The starting design was a 121-residue nanobody directed at a TF-B3 domain-containing protein from Malpighiales. Every structure and outcome described here was predicted by computation, and none was measured.

Target sequence: MEQIQLFTKQLSRTDVLYALSVPSNALQYFIIPEGAHSVEFEAVDLTGFTWRFRLSTRSTGRYPKPVILQSSWHRFVEQKGLIPNDRVMFFLDHDEENGIRCRVRAQRKIMRLFGYDFWVDVQDLHFYDV

Starting nanobody: EVQLVESGGGVVQPGGSLRLSCAASGFTLSRYIMYWYRQAAGIERELIARITPNGDTYYVDSVKGRFTISRDNSENTMYLQMNSLRAEDTGLYYCAKGPKLGASSNNKYIWGQGTLVTVSS

Folding the sequences together gives this model.
């Protein structure tokens, strides 16, 4: 069973507040229709919840980098309570019955010991339905 | 119709070489992650090598240094050069087209029928 890491990123303040900047080499794993500038995709987190994201190839700001648009990324940030320096990981997981799945995982550094960083998964900020 | 046809399998002595081919039709091979898998008797299919659209390669440790994945975009064909073959390399070798994100019709692997490699003295 193979997992392919699309990218891992330690979040900047801008990534937490706005759109998520994505490394350009991750584009090789997406189909963007001819003439289009964005594509929607799904990613499943550790709880099994399916998130919908929109990847855009249009440049915004200073340099041409793909982004996951704020409108789709914002809900994930809020639900997970992400802060700057948390890391997010997007990867592909193969399931012969269901085909490819994109997975998303968020982690927080809790300590540095003997030169090694220790990361834990960020737990959901659950708001029970009223 | 998307198809993958493997060829180049055969019987070879230990230490020998074979070159497998994977001819693709119905899609542009260089736009997808392409894989070589093998299946020995009584074992689940295992990944042995893959190449990404950007040309990045991966090999499982047991074949690293002996096998080389490559492609020829003008022929829409992928290759696996297998050198220094061992008895444990015996099996049915498959190529596969990997999925991409963004379209439901591309969310599954597409497999060839396989080509048999037998390494025996």
């Amino acid at each position: 069973m193979e997992q392919i890491q699309l990218f891992t990123k330690q979040l900047s303040r801008t990534d937490v507040l706005y759109a998520l900047s994505v490394p350009s080499n991750a584009l090789q794993y997406f189909i963007i229709p001819e003439g289009a500038h964005s594509v929607e995709f799904e990613a499943v987190d550790l709880t099994g919840f399916t998130w919908r994201f929109r990847l855009s190839t249009r440049s915004t700001g200073r340099y041409p980098k793909p982004v996951i648009l704020q409108s789709s990324w914002h809900r994930f940030v809020e639900q997970k309570g992400l802060i700057p320096n948390d890391r997010v990981m997007f990867f592909l997981d193969h399931d012969e019955e269901n085909g490819i799945r994109c997975r998303v995982r968020a982690q927080r550094k809790i300590m540095r010991l003997f030169g090694y960083d220790f990361w834990v998964d960020v737990q959901d900020l659950h708001f029970y339905d009223v | 119709e998307v198809q993958l046809v493997e060829s180049g399998g055969g019987v070879v002595q230990p230490g020998g070489s074979l070159r497998l081919s994977c001819a693709a039709s119905g899609f542009t091979l260089s736009r997808y992650i392409m894989y070589w898998y093998r299946q020995a008797a009584g074992i689940e299919r295992e990944l042995i090598a893959r190449i990404t659209p950007n040309g990045d390669t991966y090999y499982v440790d047991s074949v690293k240094g002996r096998f080389t994945i490559s492609r020829d975009n003008s022929e829409n064909t992928m290759y696996l050069q297998m050198n220094s073959l061992r008895a444990e390399d015996t099996g049915l070798y498959y190529c596969a087209k990997g999925p991409k994100l963004g379209a439901s019709s591309n969310n599954k692997y597409i497999w060839g029928q396989g080509t048999l490699v037998t390494v025996s003295s």

Residues are numbered sequentially along each chain, without an antibody numbering scheme. In the starting model, CDR3 laid Leu101 against the target's Phe30, Phe41, Leu92 and Cys102, while the leucine's backbone hydrogen-bonded to the backbone of target Tyr29 and Ile31. From CDR1, Ile33 met target Ile4 and Tyr29. In CDR2, Pro53 and Asn54 rested on target Gln28, and Arg50 formed a salt bridge with target Glu2.

## Mutant 1: L101D and N107H

In the variant carrying L101D and N107H, predicted recognition of the target was far poorer than in the starting design, which remained the lead. No reliable pose emerged. Of these two CDR3 residues, Asn107 had only grazed target Asn98, Gly99 and Ile100, whereas Leu101 had occupied a hydrophobic patch. The cost of burying a carboxylate there makes the aspartate the likelier cause, although neither substitution was tried alone.

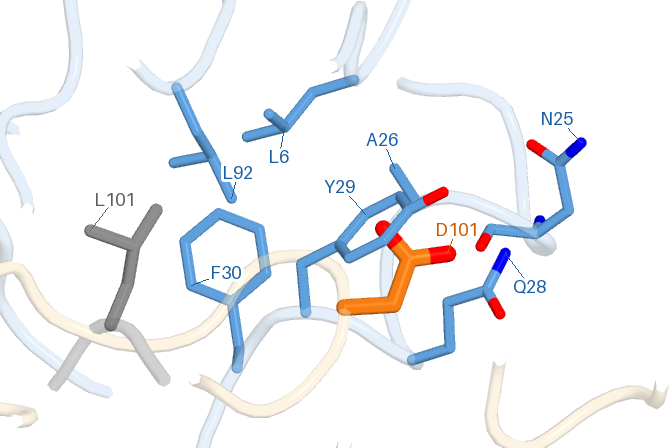
L101D laid onto the earlier design's pose, with the old side chain gray, the new one orange and target residues including Tyr29, Phe30 and Leu92 blue. Only one of the repeated predictions is pictured each time, with dashes for its possible hydrogen bonds; some don't hold up in repeat predictions, and the text doesn't count them.

## Mutant 2: G102I

The G102I substitution sharply reduced predicted affinity and was dropped. Gly102 of CDR3 had lain lightly against target Ile31, Val39 and Glu40, and with isoleucine the nanobody could not be placed with confidence. A β-branched side chain may not fit there, or the loop may need a backbone conformation that glycine adopts more easily.

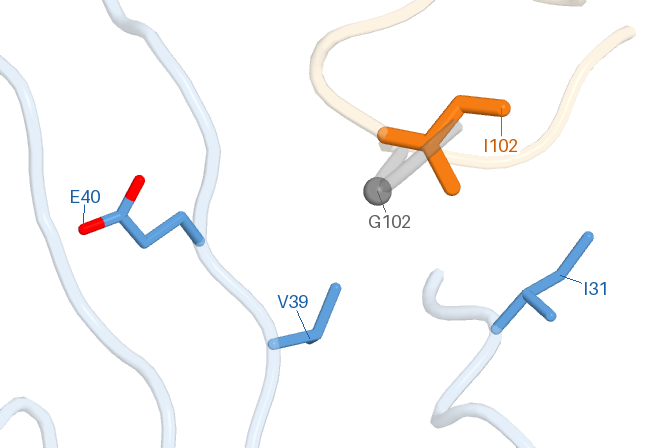
G102I beside target Ile31, Val39 and Glu40.

## Mutant 3: K100R

The modelled consequence of K100R was essentially preserved binding. Lys100 in CDR3 had leaned on target Tyr29, Phe30 and Ile31. Arginine kept the latter two contacts and hydrogen-bonded to the backbone of target Gln28 and Phe30, while binder Arg50 reached target Ile4. The new bonds may only have repaid the cost of displacing water. Lysine was retained.

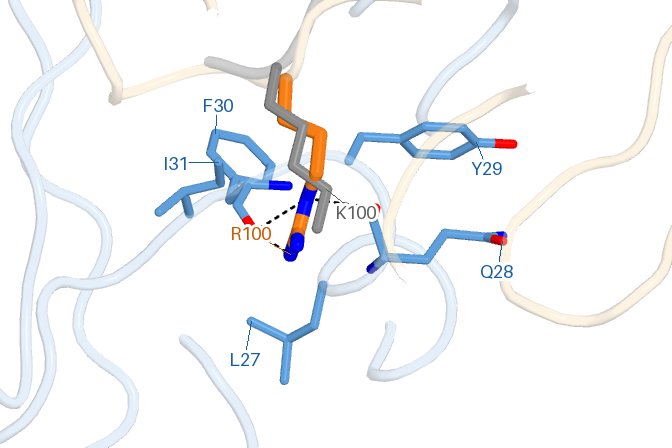
K100R with target Gln28, Tyr29, Phe30 and Ile31.

## Mutant 4: T52Q

With T52Q made, the binder was expected to grip about as tightly as the current lead. Thr52 in CDR2 had only brushed target Gln28 and Tyr29. The longer glutamine made a hydrogen bond to that tyrosine, and binder Arg50 again picked up target Ile4. An extra polar contact often gains little over a bond to solvent, which may be why nothing came of it. The substitution was not kept.

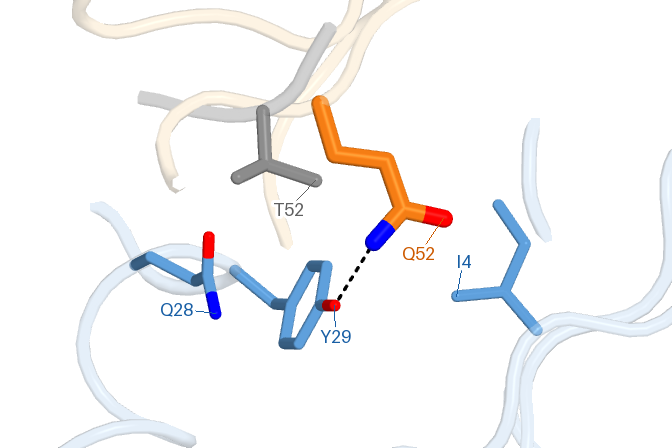
T52Q near target Ile4, Gln28 and Tyr29.

## Mutant 5: T52L and N106R

For T52L together with N106R, the prediction was no real change in binding, so the starting design stayed in front. Leucine gave CDR2 nonpolar contacts with target Ile4 and Tyr29. In CDR3, however, Asn106 had rested on target Ile31, and arginine found no lasting partner. A gain and a loss may have cancelled, or both substitutions may have mattered little.

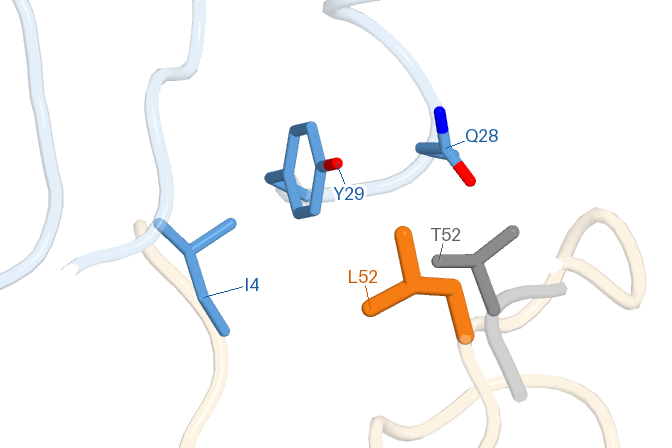
T52L alongside target Ile4, Gln28 and Tyr29.

## Mutant 6: P99Y and K100G

The interface with P99Y and K100G was predicted to be better, and this mutant became the current lead. Tyrosine lay against target Ile100, as proline had. Glycine gave up the lysine's packing and kept only glancing contact with target Tyr29 and Ile31, while binder Tyr32 settled against that isoleucine. Removing a proline and adding a glycine could have let CDR3 seat more comfortably, but the pair must share the credit.

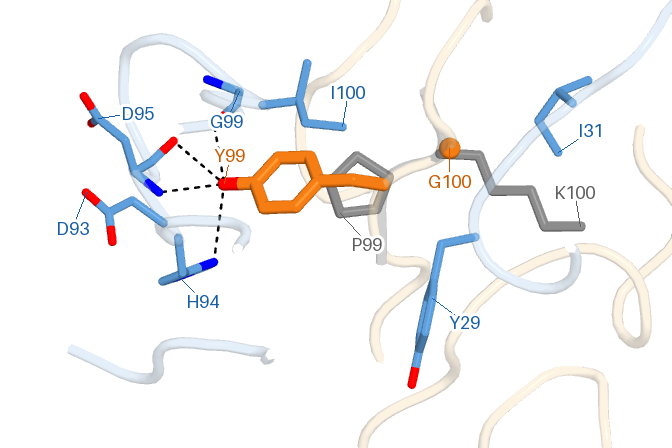
P99Y and K100G with target Tyr29, Ile31, His94 and Ile100.

## Mutant 7: L101F

In the L101F variant, computed recognition was poorer than in the current lead, and leucine stayed. Phenylalanine preserved the backbone hydrogen bonds and all the leucine's hydrophobic partners, and added packing against target Leu6 and Tyr29. The contacts therefore do not explain the loss. Possibly the rigid ring fitted this patch only with some strain.

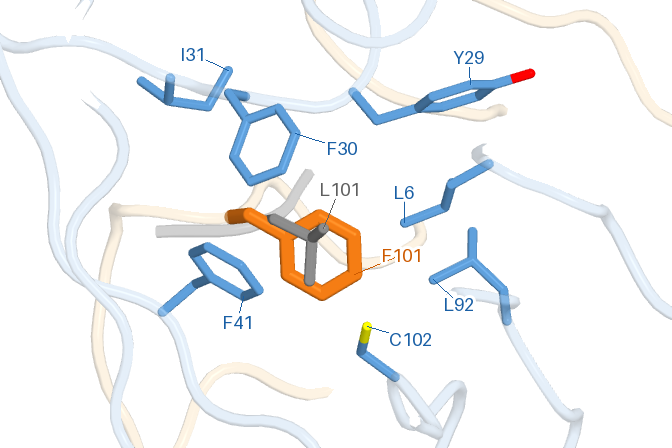
L101F among target Leu6, Phe30, Phe41, Leu92 and Cys102.

## Mutant 8: G100E

The G100E substitution lowered predicted affinity and was set aside. Where glycine had hardly met the target, glutamate packed against its Tyr29 and Ile31 and hydrogen-bonded to the backbone of its Phe30. Those contacts presumably failed to pay for partly burying a charge, or for the loss of glycine's freedom next to binder Leu101.

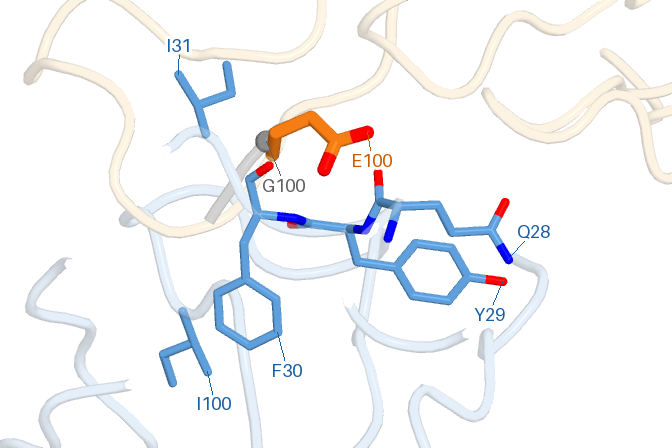
G100E beside target Tyr29, Phe30 and Ile31.

## Mutant 9: Y58N

The predicted consequence of Y58N was stronger binding, and it was carried forward. Tyr58 in CDR2 had made no consistent contact, whereas asparagine lay against target Met1. Framework Leu47 also reached that methionine, and CDR3 Ala103 met target Ile31. The salt bridge from binder Arg50 to target Glu2 disappeared, so it was apparently dispensable. The smaller side chain may have allowed the target's N terminus to lie closer.

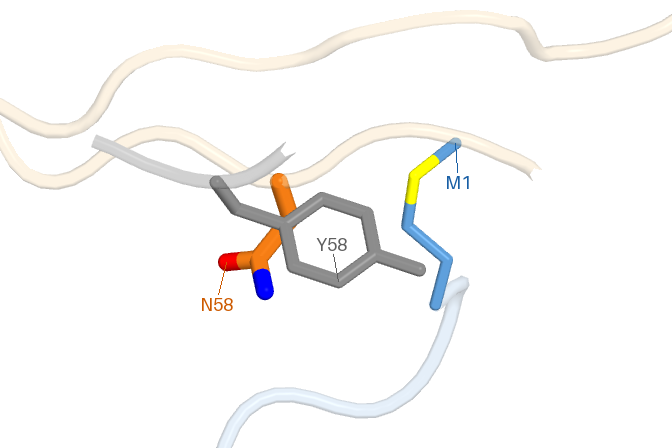
Y58N next to target Met1.

## Mutant 10: Y99N

Once Y99N was made, the binder was expected to hold the target more tightly, and this mutant took the lead. Tyrosine had simply rested on target Ile100. Asparagine touched both that residue and target Gly99, and hydrogen-bonded to the isoleucine's backbone. A short amide seems well suited to fastening CDR3 to this stretch of main chain.

Other contacts shifted too. Binder Ile33 gained target Ile100, and framework Trp111 gained target Glu96. Binder Arg31 moved its hydrogen bond from the backbone of target Ile32 to that of Phe30 and, like binder Ala103, let go of target Ile31.

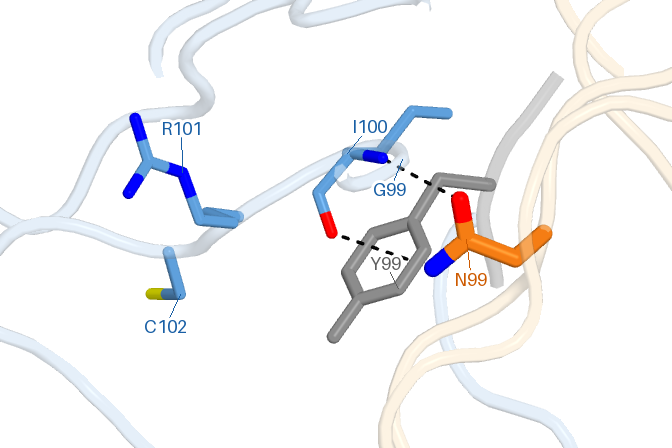
Y99N with target Gly99, Ile100, Arg101 and Cys102.

## Mutant 11: I33L and Y109E

For I33L with Y109E, the prediction was enhanced binding, and both joined the current lead. Ile33 in CDR1 had by then been touching target Tyr29 and Ile100, and leucine reached target Ile4 as well. In CDR3, Tyr109 had lain on target Glu96 and Gly99; glutamate instead packed against target His94 and hydrogen-bonded to it. Binder Leu101 added target Leu6 and Ile100, while binder Asn99 lost its packing on the latter. Better nonpolar fit, the new polar bond or both could account for the gain.

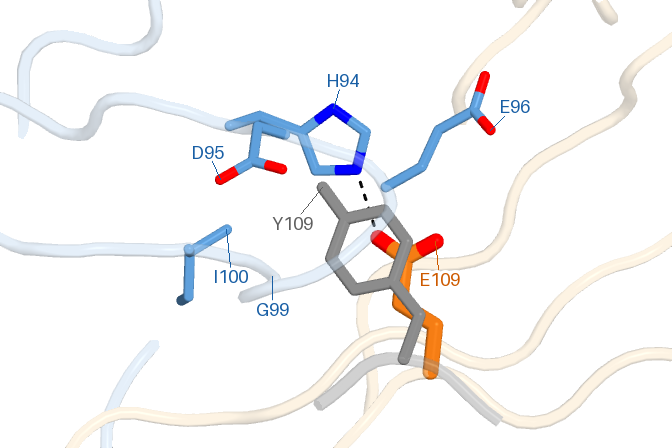
Y109E near target His94, Glu96 and Gly99.

## Mutant 12: T52S and E109Q

The modelled interface with T52S and E109Q was about as good as that of the current lead, and neither was adopted. Thr52 now hydrogen-bonded to target Gln28 and touched target Tyr29; serine kept only the bond. Glutamine reproduced both of the glutamate's interactions with target His94, suggesting that hydrogen bonding mattered more than charge at binder position 109.

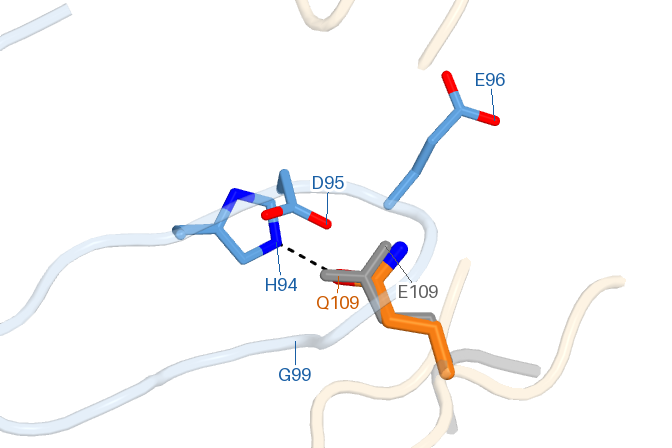
E109Q beside target His94, Asp95 and Glu96.

## Mutant 13: Y59R

In the Y59R variant, predicted recognition was intact but no better, so tyrosine stayed. Either side chain at this CDR2 position merely skimmed target Met1. The neighbouring binder Asn58 lost its packing and hydrogen bonds with target Glu2 at no evident cost, which suggests that those contacts contributed little.

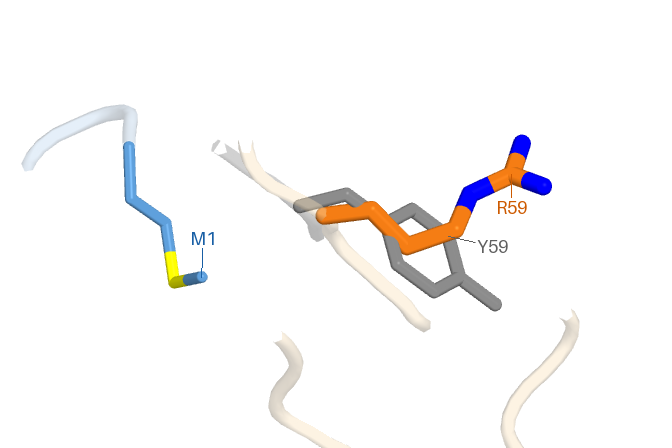
Y59R near target Met1.

## Mutant 14: Y35H

The Y35H substitution reduced computed affinity and was discarded. Tyr35 of CDR1 had been lying against target His94, whereas the shorter histidine only grazed target Ile100. Binder Asn107 gained a backbone hydrogen bond to that isoleucine, but binder Leu101 lost contact with it and with target Leu6. The tyrosine may thus have helped hold the nanobody in an orientation that seated the leucine fully.

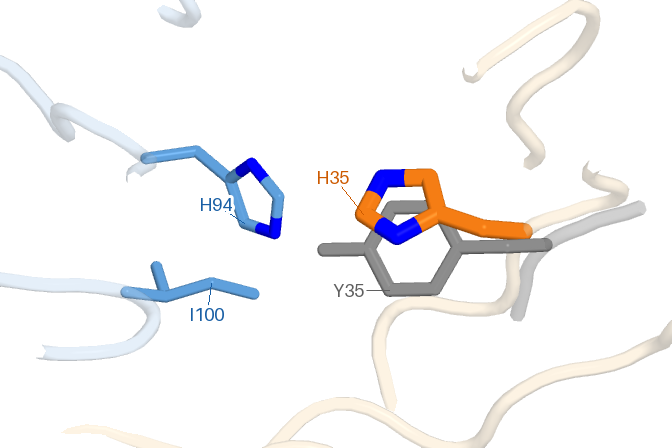
Y35H with target His94 and Ile100.

## Mutant 15: S104R

S104R left predicted binding about where it was, and the lead did not change. Neither serine nor arginine made a persistent target contact from this CDR3 position. The side chain probably faced solvent, where added length and charge are easily accommodated.

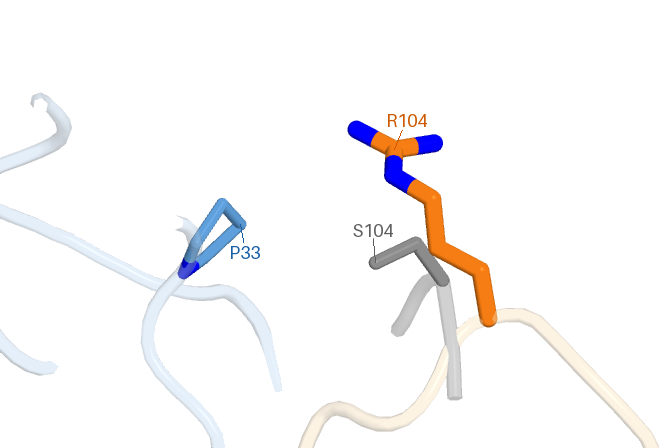
S104R and target Pro33.

## Mutant 16: T52F

With T52F in place, the binder was expected to grip far more loosely than the current lead, and threonine was kept. It had bonded to target Gln28 and fitted against target Tyr29, while the mutant gave no trustworthy pose. Since glutamine, leucine and serine had been tolerated in other backgrounds, the bulk of a rigid ring is a likelier explanation than the missing hydroxyl.

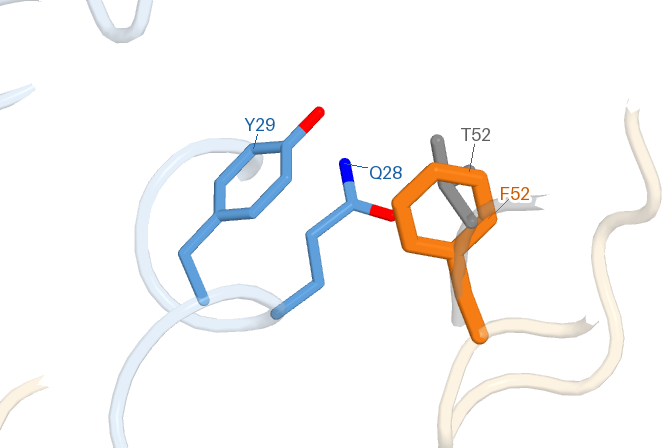
T52F beside target Gln28 and Tyr29.

## Mutant 17: L33Y

For L33Y, the prediction was greatly reduced binding, and the current lead stood. Leu33 had nestled among target Ile4, Tyr29 and Ile100, and with tyrosine no convincing complex was found. This space had accepted both isoleucine and leucine, so a larger ring with a polar tip probably overfilled it.

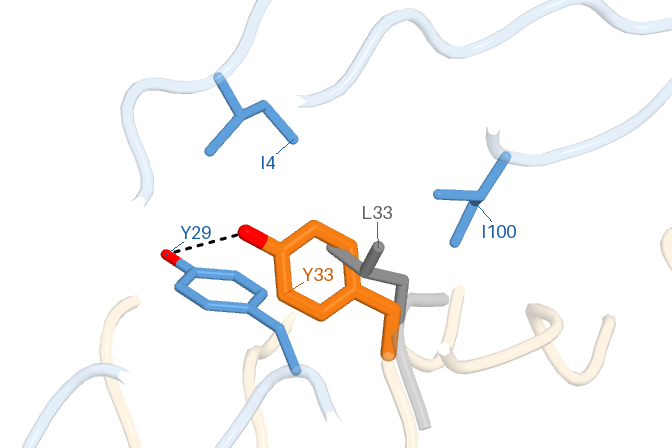
L33Y among target Ile4, Tyr29 and Ile100.

## Mutant 18: T52F and E109P

The interface with T52F and E109P was predicted to be far worse, and both were rejected. Phenylalanine lay against target Ile4 and Tyr29 without the threonine's bond to Gln28, and binder Leu33 lost those same two packing partners, as though displaced. Proline touched target Gly99 and forfeited the glutamate's hold on target His94. Framework Leu47 gained that histidine, and binder Asn58 lost its bond to the backbone of target Glu2. Because T52F was very damaging alone, the proline's share is uncertain.

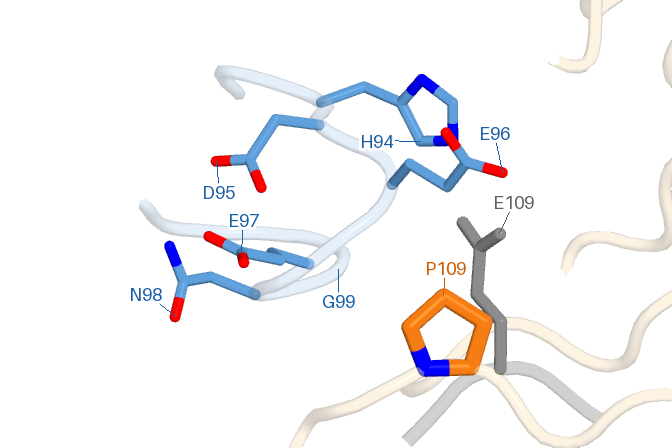
E109P with target His94, Glu96 and Gly99.

## The resulting design

The best design overall was mutant 11, with a confidently modelled interface and far better predicted binding than the start. It carried I33L, Y58N, P99N (by way of tyrosine), K100G and Y109E.

Final nanobody: EVQLVESGGGVVQPGGSLRLSCAASGFTLSRYLMYWYRQAAGIERELIARITPNGDTNYVDSVKGRFTISRDNSENTMYLQMNSLRAEDTGLYYCAKGNGLGASSNNKEIWGQGTLVTVSS

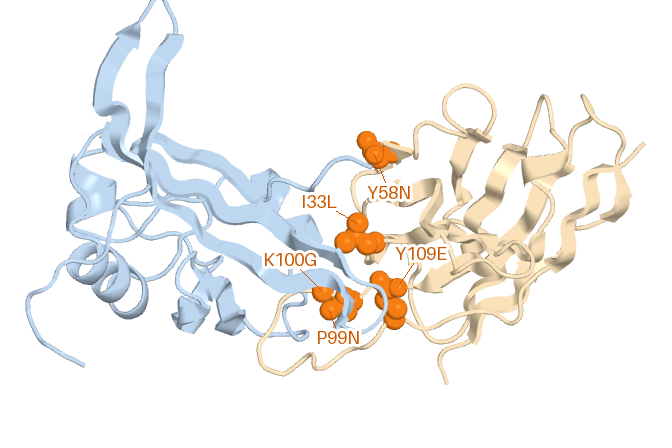
The whole final complex, with the target pale blue, the binder pale orange and the side chains that differ from the start as orange spheres.

The predictions favor a binder built around two aliphatic residues. Leu101 sits against target Leu6, Phe30, Leu92, Ile100 and Cys102 and pairs its backbone with target Tyr29 and Ile31, while Leu33 fits among target Ile4, Tyr29 and Ile100. Glycines at binder positions 100 and 102 and tyrosine at 35 appear to support that arrangement.

Around this core, the models prefer asparagine at binder position 99 to bond with the backbone of target Ile100, asparagine over tyrosine at 58 beside target Met1, and glutamate or glutamine at 109 to engage target His94. Threonine suffices at binder position 52, where several nonaromatic residues were tolerated, and arginine at 59 or 104 offers nothing. They argue against aromatic rings at binder positions 33, 52 and 101, bulk at 102, and acidic residues at 100 and probably 101. Side chains that fit the available space are favored over those that merely add contacts.